# Fitting a minibinder to a FAS1-like dehydratase domain

An exposed β-strand poses an awkward chemical problem. Its backbone amides and carbonyls are content in water, so a binder must replace those hydrogen bonds while also fitting the greasy side chains nearby. The site on this FAS1-like dehydratase domain-containing protein, from bacterium TMED217, has such a strand beside a set of helices.

Target sequence: MLNRNLIGKVYKPLTFKITGQRLKIFAKATGQTDPIYFDHEAAIMQGHKGIMCPPTFLIVVGMEQKKPFQFLEDLEIKIERILHAGQEFNYEEIVYEGDKLVMETKIIDMYDKKEGALQFCVLQTKFKNQNSIHVATLENTIVVR

Starting binder, 63 residues: MSKDLEVVLPADPLSKDVVTVPVKDPDDSDEVRVVVKGPRGRPVTVTVYKDGRIKIEFDTDNL

Predicted structure:
């Protein structure tokens, strides 16, 4: 059983600078073709401040940090025991190239199914930009088998 | 088919590998839902809401 006393734990904030190069790489890798993800001028003509963050890009931001899996140590579980159970993306503001994000992750829930055979942990990550504006909230639910 | 959204599904919870799922824009309804075959063959339900929220649910009933 996962340690339910960890519900409410907040991890040390991580930072990530959004670069146009990184956004273009992600957009190409995920099959985007709209010029607004590749061409600054095209994005401006569509009313954007610049190349914008494609949908779901923020899920991978934490994975490029130095210690992206700090919660695994607290849960005392090996990464190979983890599977996806859910992901949710709530956007408040558009994120553009040049933005500096601060992300803060919190364990917000734990529960089980199949009489404890499946253990679930819900991680919430909030993102703020360089102006301290909340831009997005992600929820990631993992299942341990 | 009028509009599609590209929704990215990471292959594993902490992996950089991704799976792209085209999902219709919910212009005319409160939500659009699609069920696709996700990473490792698990059914995945993708819901895109009118307010721009995206919810991705992986099947756990067969684990």
């Amino acid at each position: 059983m996962l340690n339910r006393n960890l519900i409410g734990k907040v991890y040390k904030p991580l930072t990530f600078k959004i670069t146009g190069q990184r956004l273009k790489i992600f957009a190409k890798a995920t099959g985007q073709t709209d010029p607004i993800y590749f061409d600054h001028e095209a994005a401006i003509m569509q009313g954007h401040k610049g190349i914008m963050c494609p949908p779901t890009f923020l899920i991978v931001v934490g994975m490029e940090q130095k210690k992206p899996f700090q919660f695994l140590e607290d849960l005392e579980i090996k990464i190979e025991r983890i599977l996806h159970a859910g992901q949710e993306f709530n956007y408040e503001e558009i994120v553009y190239e040049g933005d500096k994000l601060v992300m803060e992750t919190k364990i917000i829930d734990m529960y089980d199914k199949k009489e404890g055979a499946l253990q679930f942990c819900v991680l919430q990550t909030k993102f703020k930009n360089q102006n301290s504006i909340h831009v997005a909230t992600l929820e990631n639910t993992i299942v341990v088998r | 088919m009028s509009k599609d959204l590209e929704v990215v599904l990471p292959a594993d919870p902490l992996s950089k590998d991704v799976v792209t799922v085209p999902v219709k824009d919910p212009d005319d309804s409160d939500e659009v839902r699609v069920v696709v075959k996700g990473p490792r063959g698990r059914p995945v339900t993708v819901t895109v809401y009118k307010d721009g929220r995206i919810k991705i649910e992986f099947d756990t009933d067969n684990l």

The binder pairs its fifth strand with the target's Ala85 to Phe89, while its first strand and the following loop reach toward the helices. All structures and binding effects here come from computation, not from the lab bench.

## The first loop and the paired strands

The P10K variant should bind the target far less tightly than the starting design. The binder's Pro10 rests against the target's Ile59 and Gln87, whereas the lysine version has no reliable pose. A long, charged side chain probably suits this partly hydrophobic spot poorly.

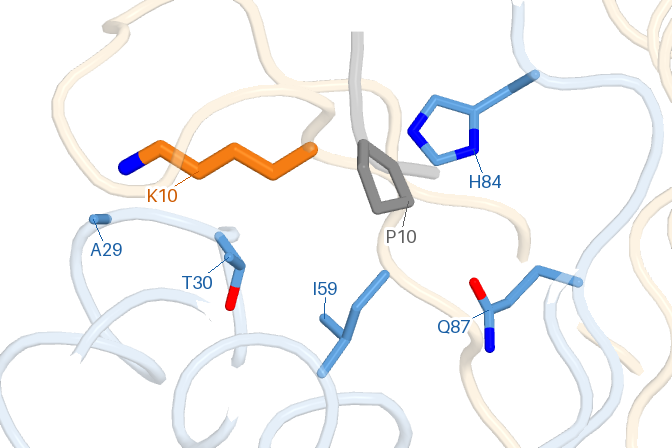
P10K near the target's Ile59, His84 and Gln87, with the old side chain gray, the new one orange and target residues blue. In every panel, a dashed line is a polar contact in that particular model; the text counts only contacts that most of the models share.

If the binder acquires D12T and F58L, the complex is predicted to be less stable. Its Asp12 makes a backbone hydrogen bond to the target's His84, and its Phe58 lies across the target's His84, Ala85 and Gly86. Losing that flat ring may be costly, but the variant's placement is uncertain and either mutation could be responsible.

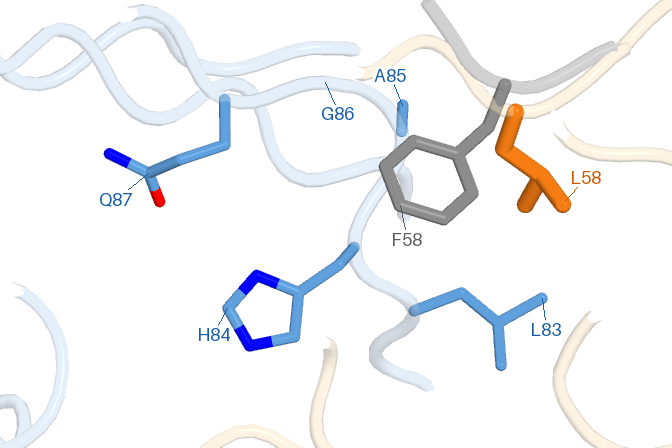
F58L beside the target's strand from Leu83 to Gln87.

A binder with L14G and K16A is a weaker predicted hit than the best design so far, still the original. Its Leu14 normally meets the target's Phe69, Leu72 and Ile79, and its Lys16 leans on the target's Met63. Trimming both plausibly sacrifices hydrophobic contact, though no dependable pose confirms this.

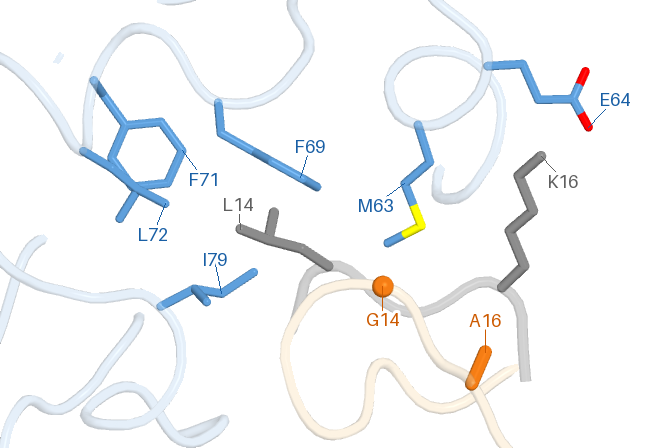
L14G and K16A, laid onto the earlier design's pose, near the target's Met63, Phe69, Leu72 and Ile79.

The V8I and I56V variant should bind about as well as the original, which stays in place. Like valine, the binder's Ile8 touches the target's Phe26 and Thr30 and makes a backbone hydrogen bond to Thr56, though it stops packing there. Its Val56 keeps both the pairing and the packing with the target's Gln87.

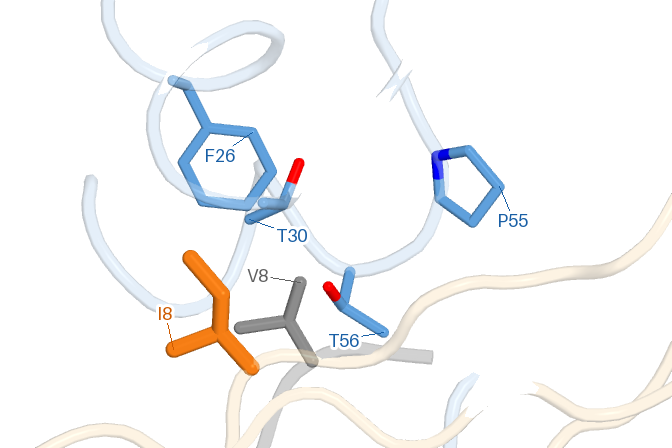
V8I among the target's Phe26, Thr30, Pro55 and Thr56.

With A11F and N62F, the complex is expected to lose stability. The binder's Ala11 only grazes the target's His84, as its Asn62 does the target's Lys114. There may be no pocket for a large ring at one or both spots, but the model cannot place this variant with confidence.

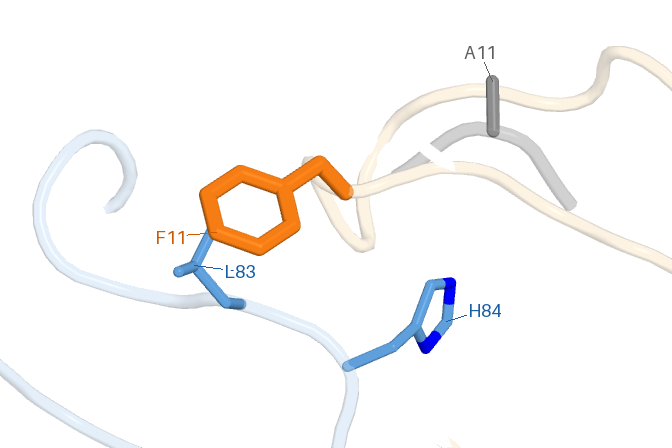
A11F, laid onto the earlier design's pose, beside the target's Leu83 and His84.

P10A makes a weaker predicted hit, again without a trustworthy pose. Alanine adds no charge, so the likely trouble is having too little side chain to fill proline's place against the target's Ile59 and Gln87.

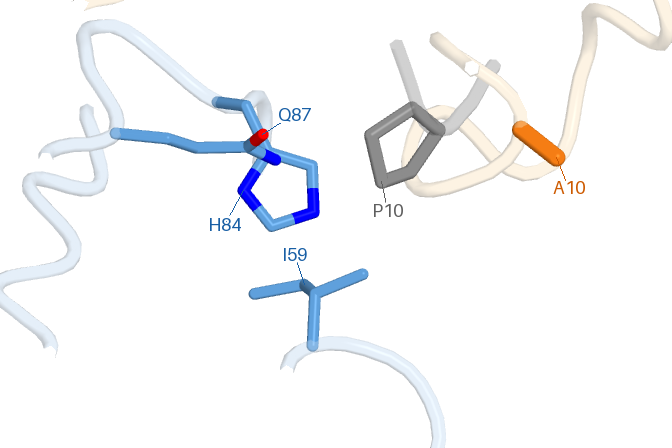
P10A near the target's Ile59, His84 and Gln87.

The E6Q and A11V variant should bind far more tightly, and it becomes the best design so far. The binder's Gln6 sheds glutamate's charge and extends its contact from the target's Gln32 to Gly31, while its Val11 still only brushes the target's His84. The binder's Pro13 and Arg42 gain contact with the target's Ile79 and Leu83, respectively, but its Lys16 leaves Met63 and its Arg53 loses a salt bridge to Glu88. These shifts hardly explain so large a gain, and neither mutation can claim it alone.

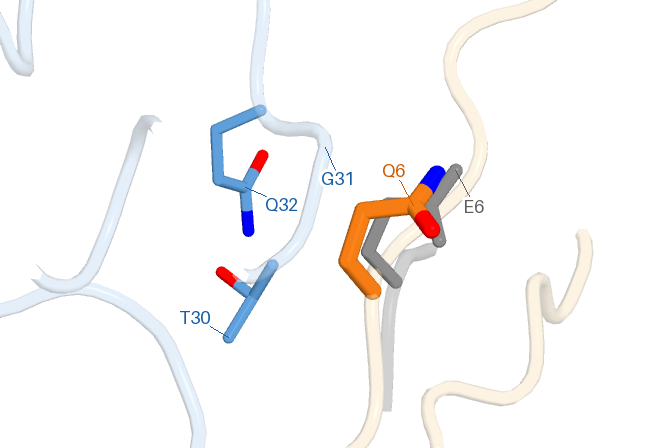
E6Q beside the target's Thr30, Gly31 and Gln32.

Add P10L and F58Y, and the modelled complex becomes more stable still, so both carry forward. The binder's Leu10 keeps proline's current contacts with the target's Ile59 and His84 and also reaches Gln87. Its Tyr58 preserves the packing along the target's His84 to Gly86, adding contact and a hydrogen bond with Gln87. Either the larger hydrophobe or the ring's new hydroxyl could be helping.

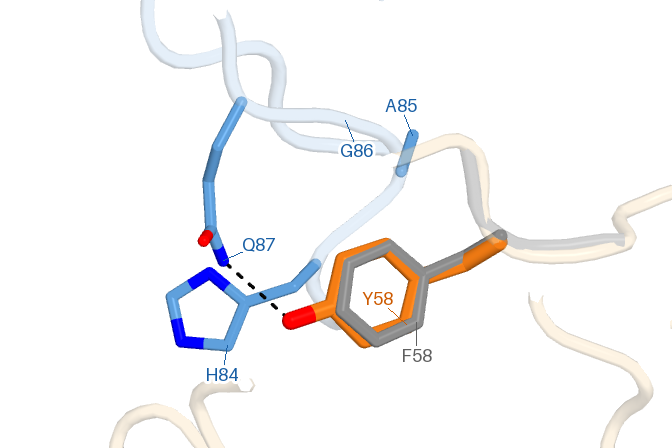
F58Y along the target's His84, Ala85, Gly86 and Gln87.

## The fifth strand and its neighbors

A binder with G52V and Y58Q is a much weaker predicted hit than this new best. Its Gly52 just skims the target's Phe89 and Tyr91, where valine might crowd or strain the backbone. Glutamine can hydrogen-bond but lacks the broad face that the binder's Tyr58 lays on the target strand. With no convincing pose, both explanations remain guesses.

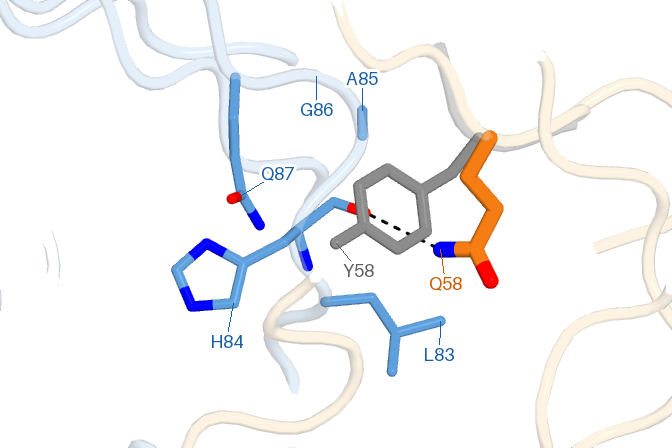
Y58Q beside the target's Leu83 to Gln87.

The L10I and Y58K variant should bind far less tightly. The binder's Ile10 trades leucine's packing on the target's Ile59, His84 and Gln87 for contact with Val60 and a backbone hydrogen bond to Gln87. Its Lys58 still pairs with the target's Ala85 but lets go of Gly86 and Gln87. The binder's Pro13 and Arg40 also leave the target's Leu83, suggesting a wider shift.

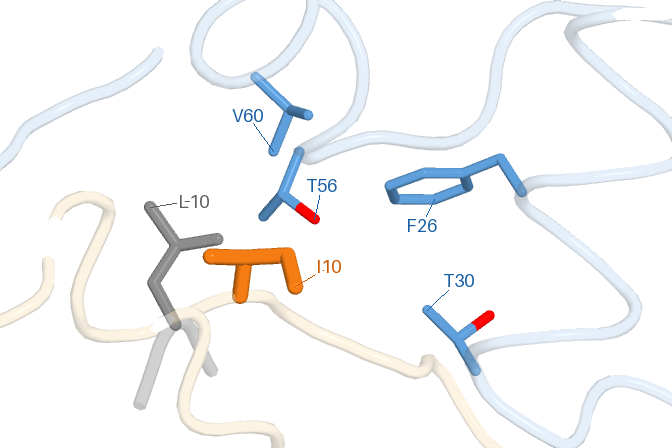
L10I, with the old binder laid onto the new pose, near the target's Phe26, Thr30, Thr56 and Val60.

If the binder takes on I56S and T60Y, the complex is predicted to be less stable. Its Ser56 keeps the backbone pairing with the target's Gln87 but no longer packs against it. Its Tyr60 gives up threonine's contact with the target's Phe120 for Val143 and a hydrogen bond to the His84 backbone. The binder's Leu63 loses its hold on the target's Val143 and Lys114, perhaps displaced by the ring.

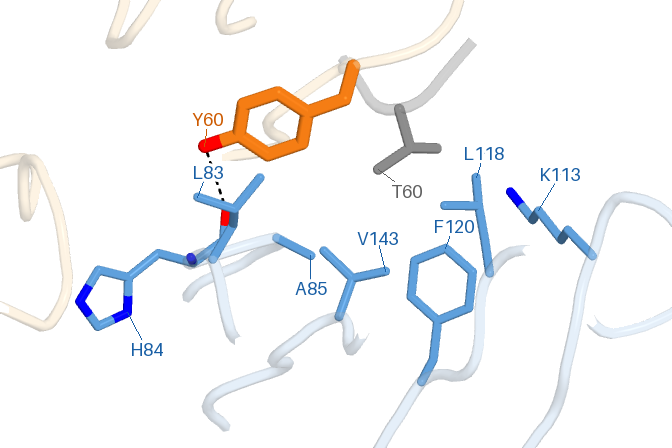
T60Y near the target's His84, Leu118, Phe120 and Val143.

K55R with I56Y gives a far weaker predicted hit. The binder's Arg55, like lysine, makes only glancing contact with the target's Gln87 and Glu88. Its Tyr56 retains isoleucine's interactions and adds the target's Phe89, while its Leu10 slips off Gln87. The ring may disturb neighboring packing, but with several polar contacts gained elsewhere, the size of the drop is unexplained.

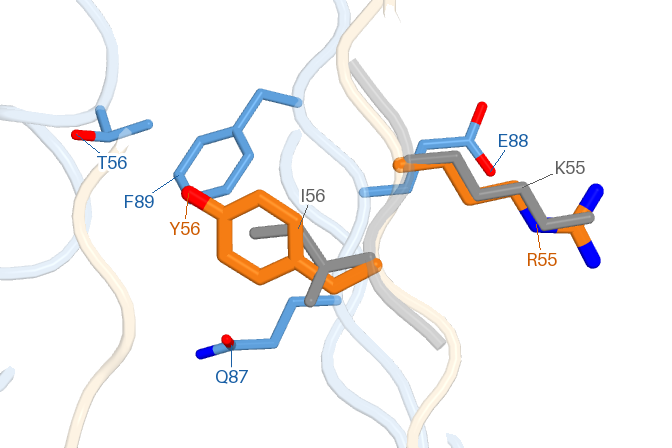
I56Y and K55R near the target's Thr56, Gln87, Glu88 and Phe89.

The R42W and N62E variant should bind less tightly. The binder's Trp42 still touches the target's Leu83 but lacks arginine's hydrogen bond to the His84 backbone. Its Glu62 forms no lasting contact, despite the opposite charge of the target's nearby Lys114. The missing hydrogen bond is a plausible cause, though the pair cannot be separated.

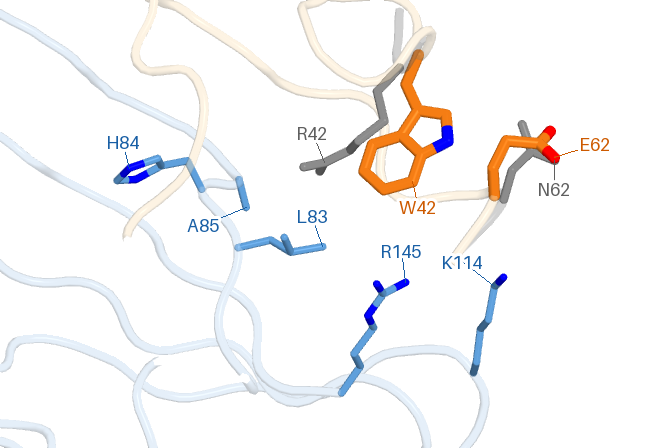
R42W and N62E near the target's Leu83, His84, Lys114 and Arg145.

With Y58K alone, the computed complex is far less stable. The binder's Lys58 keeps its backbone pairing with the target's Ala85 but loses tyrosine's packing on Gly86 and Gln87 and its hydrogen bond to Gln87. The binder's Arg42 also releases the target's His84 backbone. A flexible, charged chain seems a poor substitute for a ring here, and this mutation could account for the earlier drop without L10I.

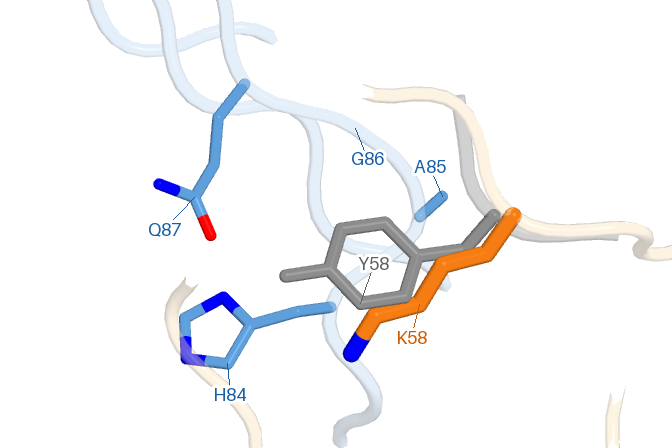
Y58K along the target's His84 to Gln87.

A binder carrying S15P and I54L is a much weaker predicted hit. Its Leu54 pairs with and packs against the target's Phe89 just as isoleucine does, while position 15 shifts its faint contact from the target's Met63 to Val60. More tellingly, the binder's Pro13 leaves the target's Ile82 and Leu83, and its Leu14 leaves Ile79. The new proline may reshape the loop, although leucine's lower strand propensity could also matter.

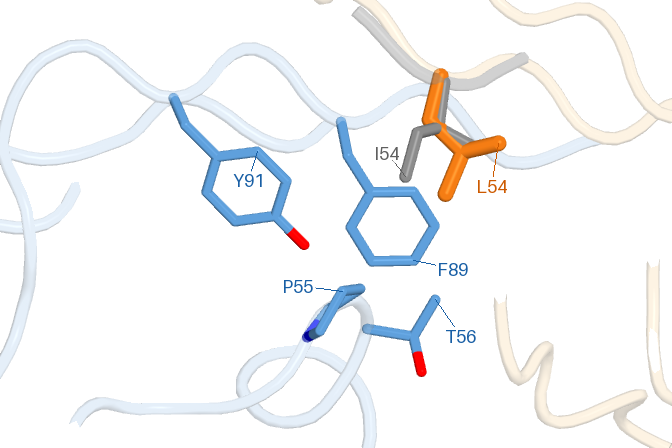
I54L near the target's Pro55, Thr56, Phe89 and Tyr91.

## The two ends of the chain and the central strand

The P13W and L63E variant should bind far less tightly, and its position on the target is unresolved. The binder's Pro13 nestles among the target's Ile79, Ile82, Leu83 and His84, where tryptophan may not fit. Its Leu63 sits against the target's Leu83, Leu118 and Val143, a greasy setting likely to disfavor glutamate.

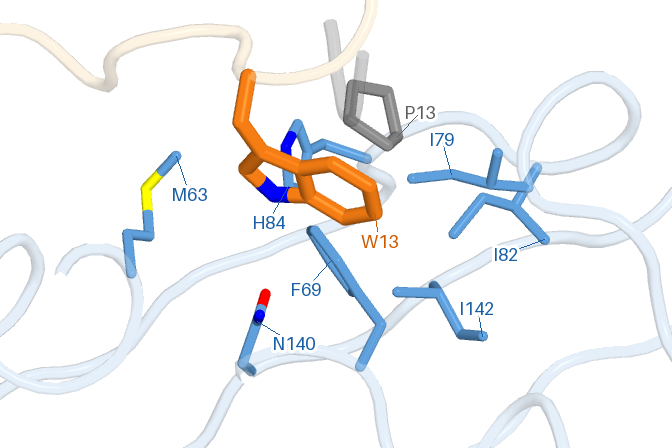
P13W, laid onto the earlier design's pose, near the target's Phe69, Ile79, Ile82 and His84.

Once the binder acquires V8L, the complex is predicted to be more stable, making this the best design so far. Its Leu8 keeps valine's contact with the target's Phe26 and backbone hydrogen bond to Thr56, but drops Thr30. The binder's Leu5 now meets the target's Pro55, its Val11 and Thr20 gain hydrogen bonds to His84 and Thr30, respectively, and its Pro13 leaves Leu83 and His84. Leucine branches farther from the backbone than valine or isoleucine, which may let the surrounding chain settle better.

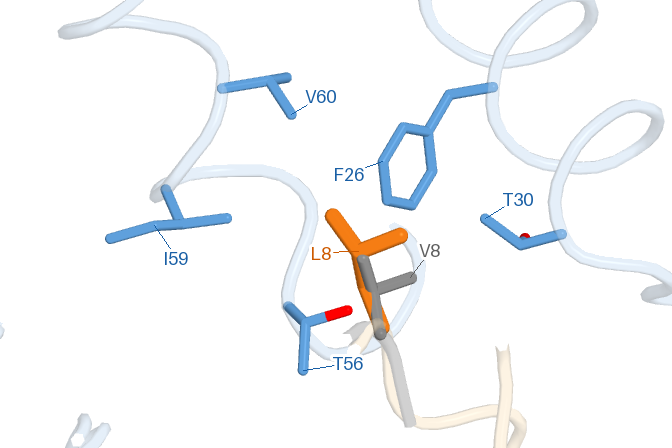
V8L among the target's Phe26, Thr30, Thr56, Ile59 and Val60.

M1G with Y58L gives a far weaker predicted hit than the V8L design. Glycine removes only a marginal contact with the target's Asp34. The binder's Leu58 holds the target's Ala85 and touches Leu83, but abandons His84, Gly86 and Gln87. Losing the ring and its hydroxyl looks the likelier cause.

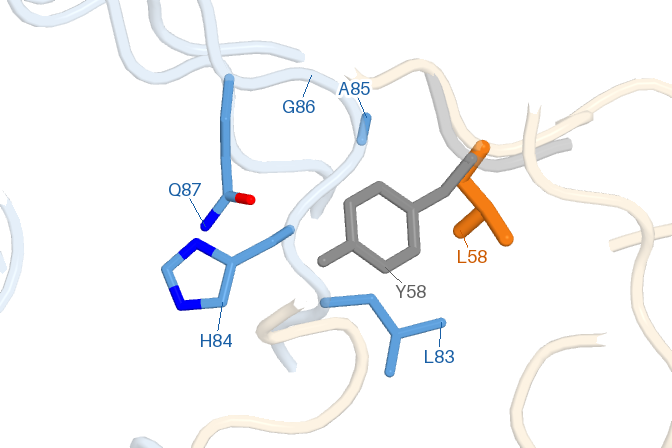
Y58L beside the target's Leu83 to Gln87.

The D12T and Y58L variant should likewise bind far less tightly. The binder's position 12 stays at the fringe of the interface with either side chain. Its Leu58 again misses the target's Gly86 and Gln87, and its Arg42 comes close to the like-charged target Arg145. Leucine at 58 is never tested alone, but it accompanies a decline every time.

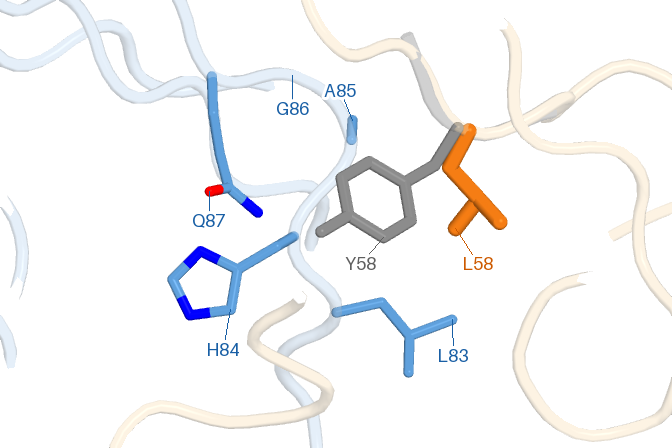
Y58L near the target's Leu83, His84, Ala85, Gly86 and Gln87.

## What this target wants

The best design overall carries E6Q, V8L, P10L, A11V and F58Y. It has a confidently modelled interface and is predicted to bind far more tightly than the start.

Final binder: MSKDLQVLLLVDPLSKDVVTVPVKDPDDSDEVRVVVKGPRGRPVTVTVYKDGRIKIEYDTDNL

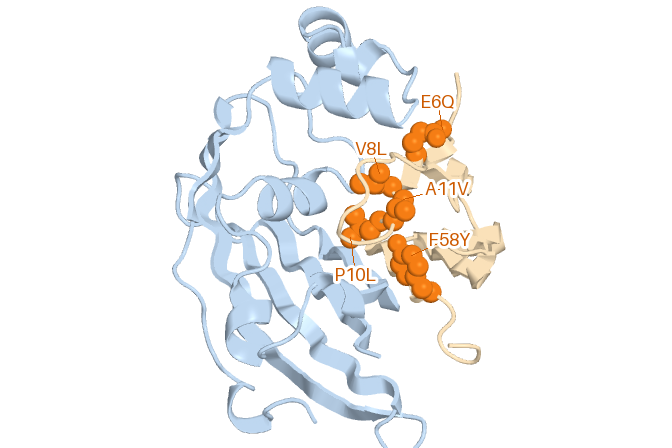
The final complex, with the target pale blue, the binder pale orange and side chains that differ from the start as orange spheres.

The predictions favor a strand that pairs the binder's Ile54, Ile56 and Tyr58 with the target's Phe89, Gln87 and Ala85. Backbone pairing alone appears insufficient. Position 58 does best with an aromatic ring, tyrosine also bonding to the target's Gln87, while designs with lysine, glutamine or leucine there all decline. Position 56 seems to suit isoleucine or valine more than serine or tyrosine.

On the helical side, the models favor leucine at binder position 8, against the target's Phe26, and a substantial nonpolar residue at 10, against Ile59, rather than alanine or lysine. Gln6 and Val11 are supported as a pair.

Evidence from paired mutations also favors keeping the binder's Pro13 and Leu14 against the target's Ile79, its Arg42 bonded to the His84 backbone, and its Thr60 and Leu63 on the hydrophobic patch around Leu118, Phe120 and Val143. The predictions discourage putting charge into these greasy contacts, adding bulky rings to the binder's loops, and placing proline at 15.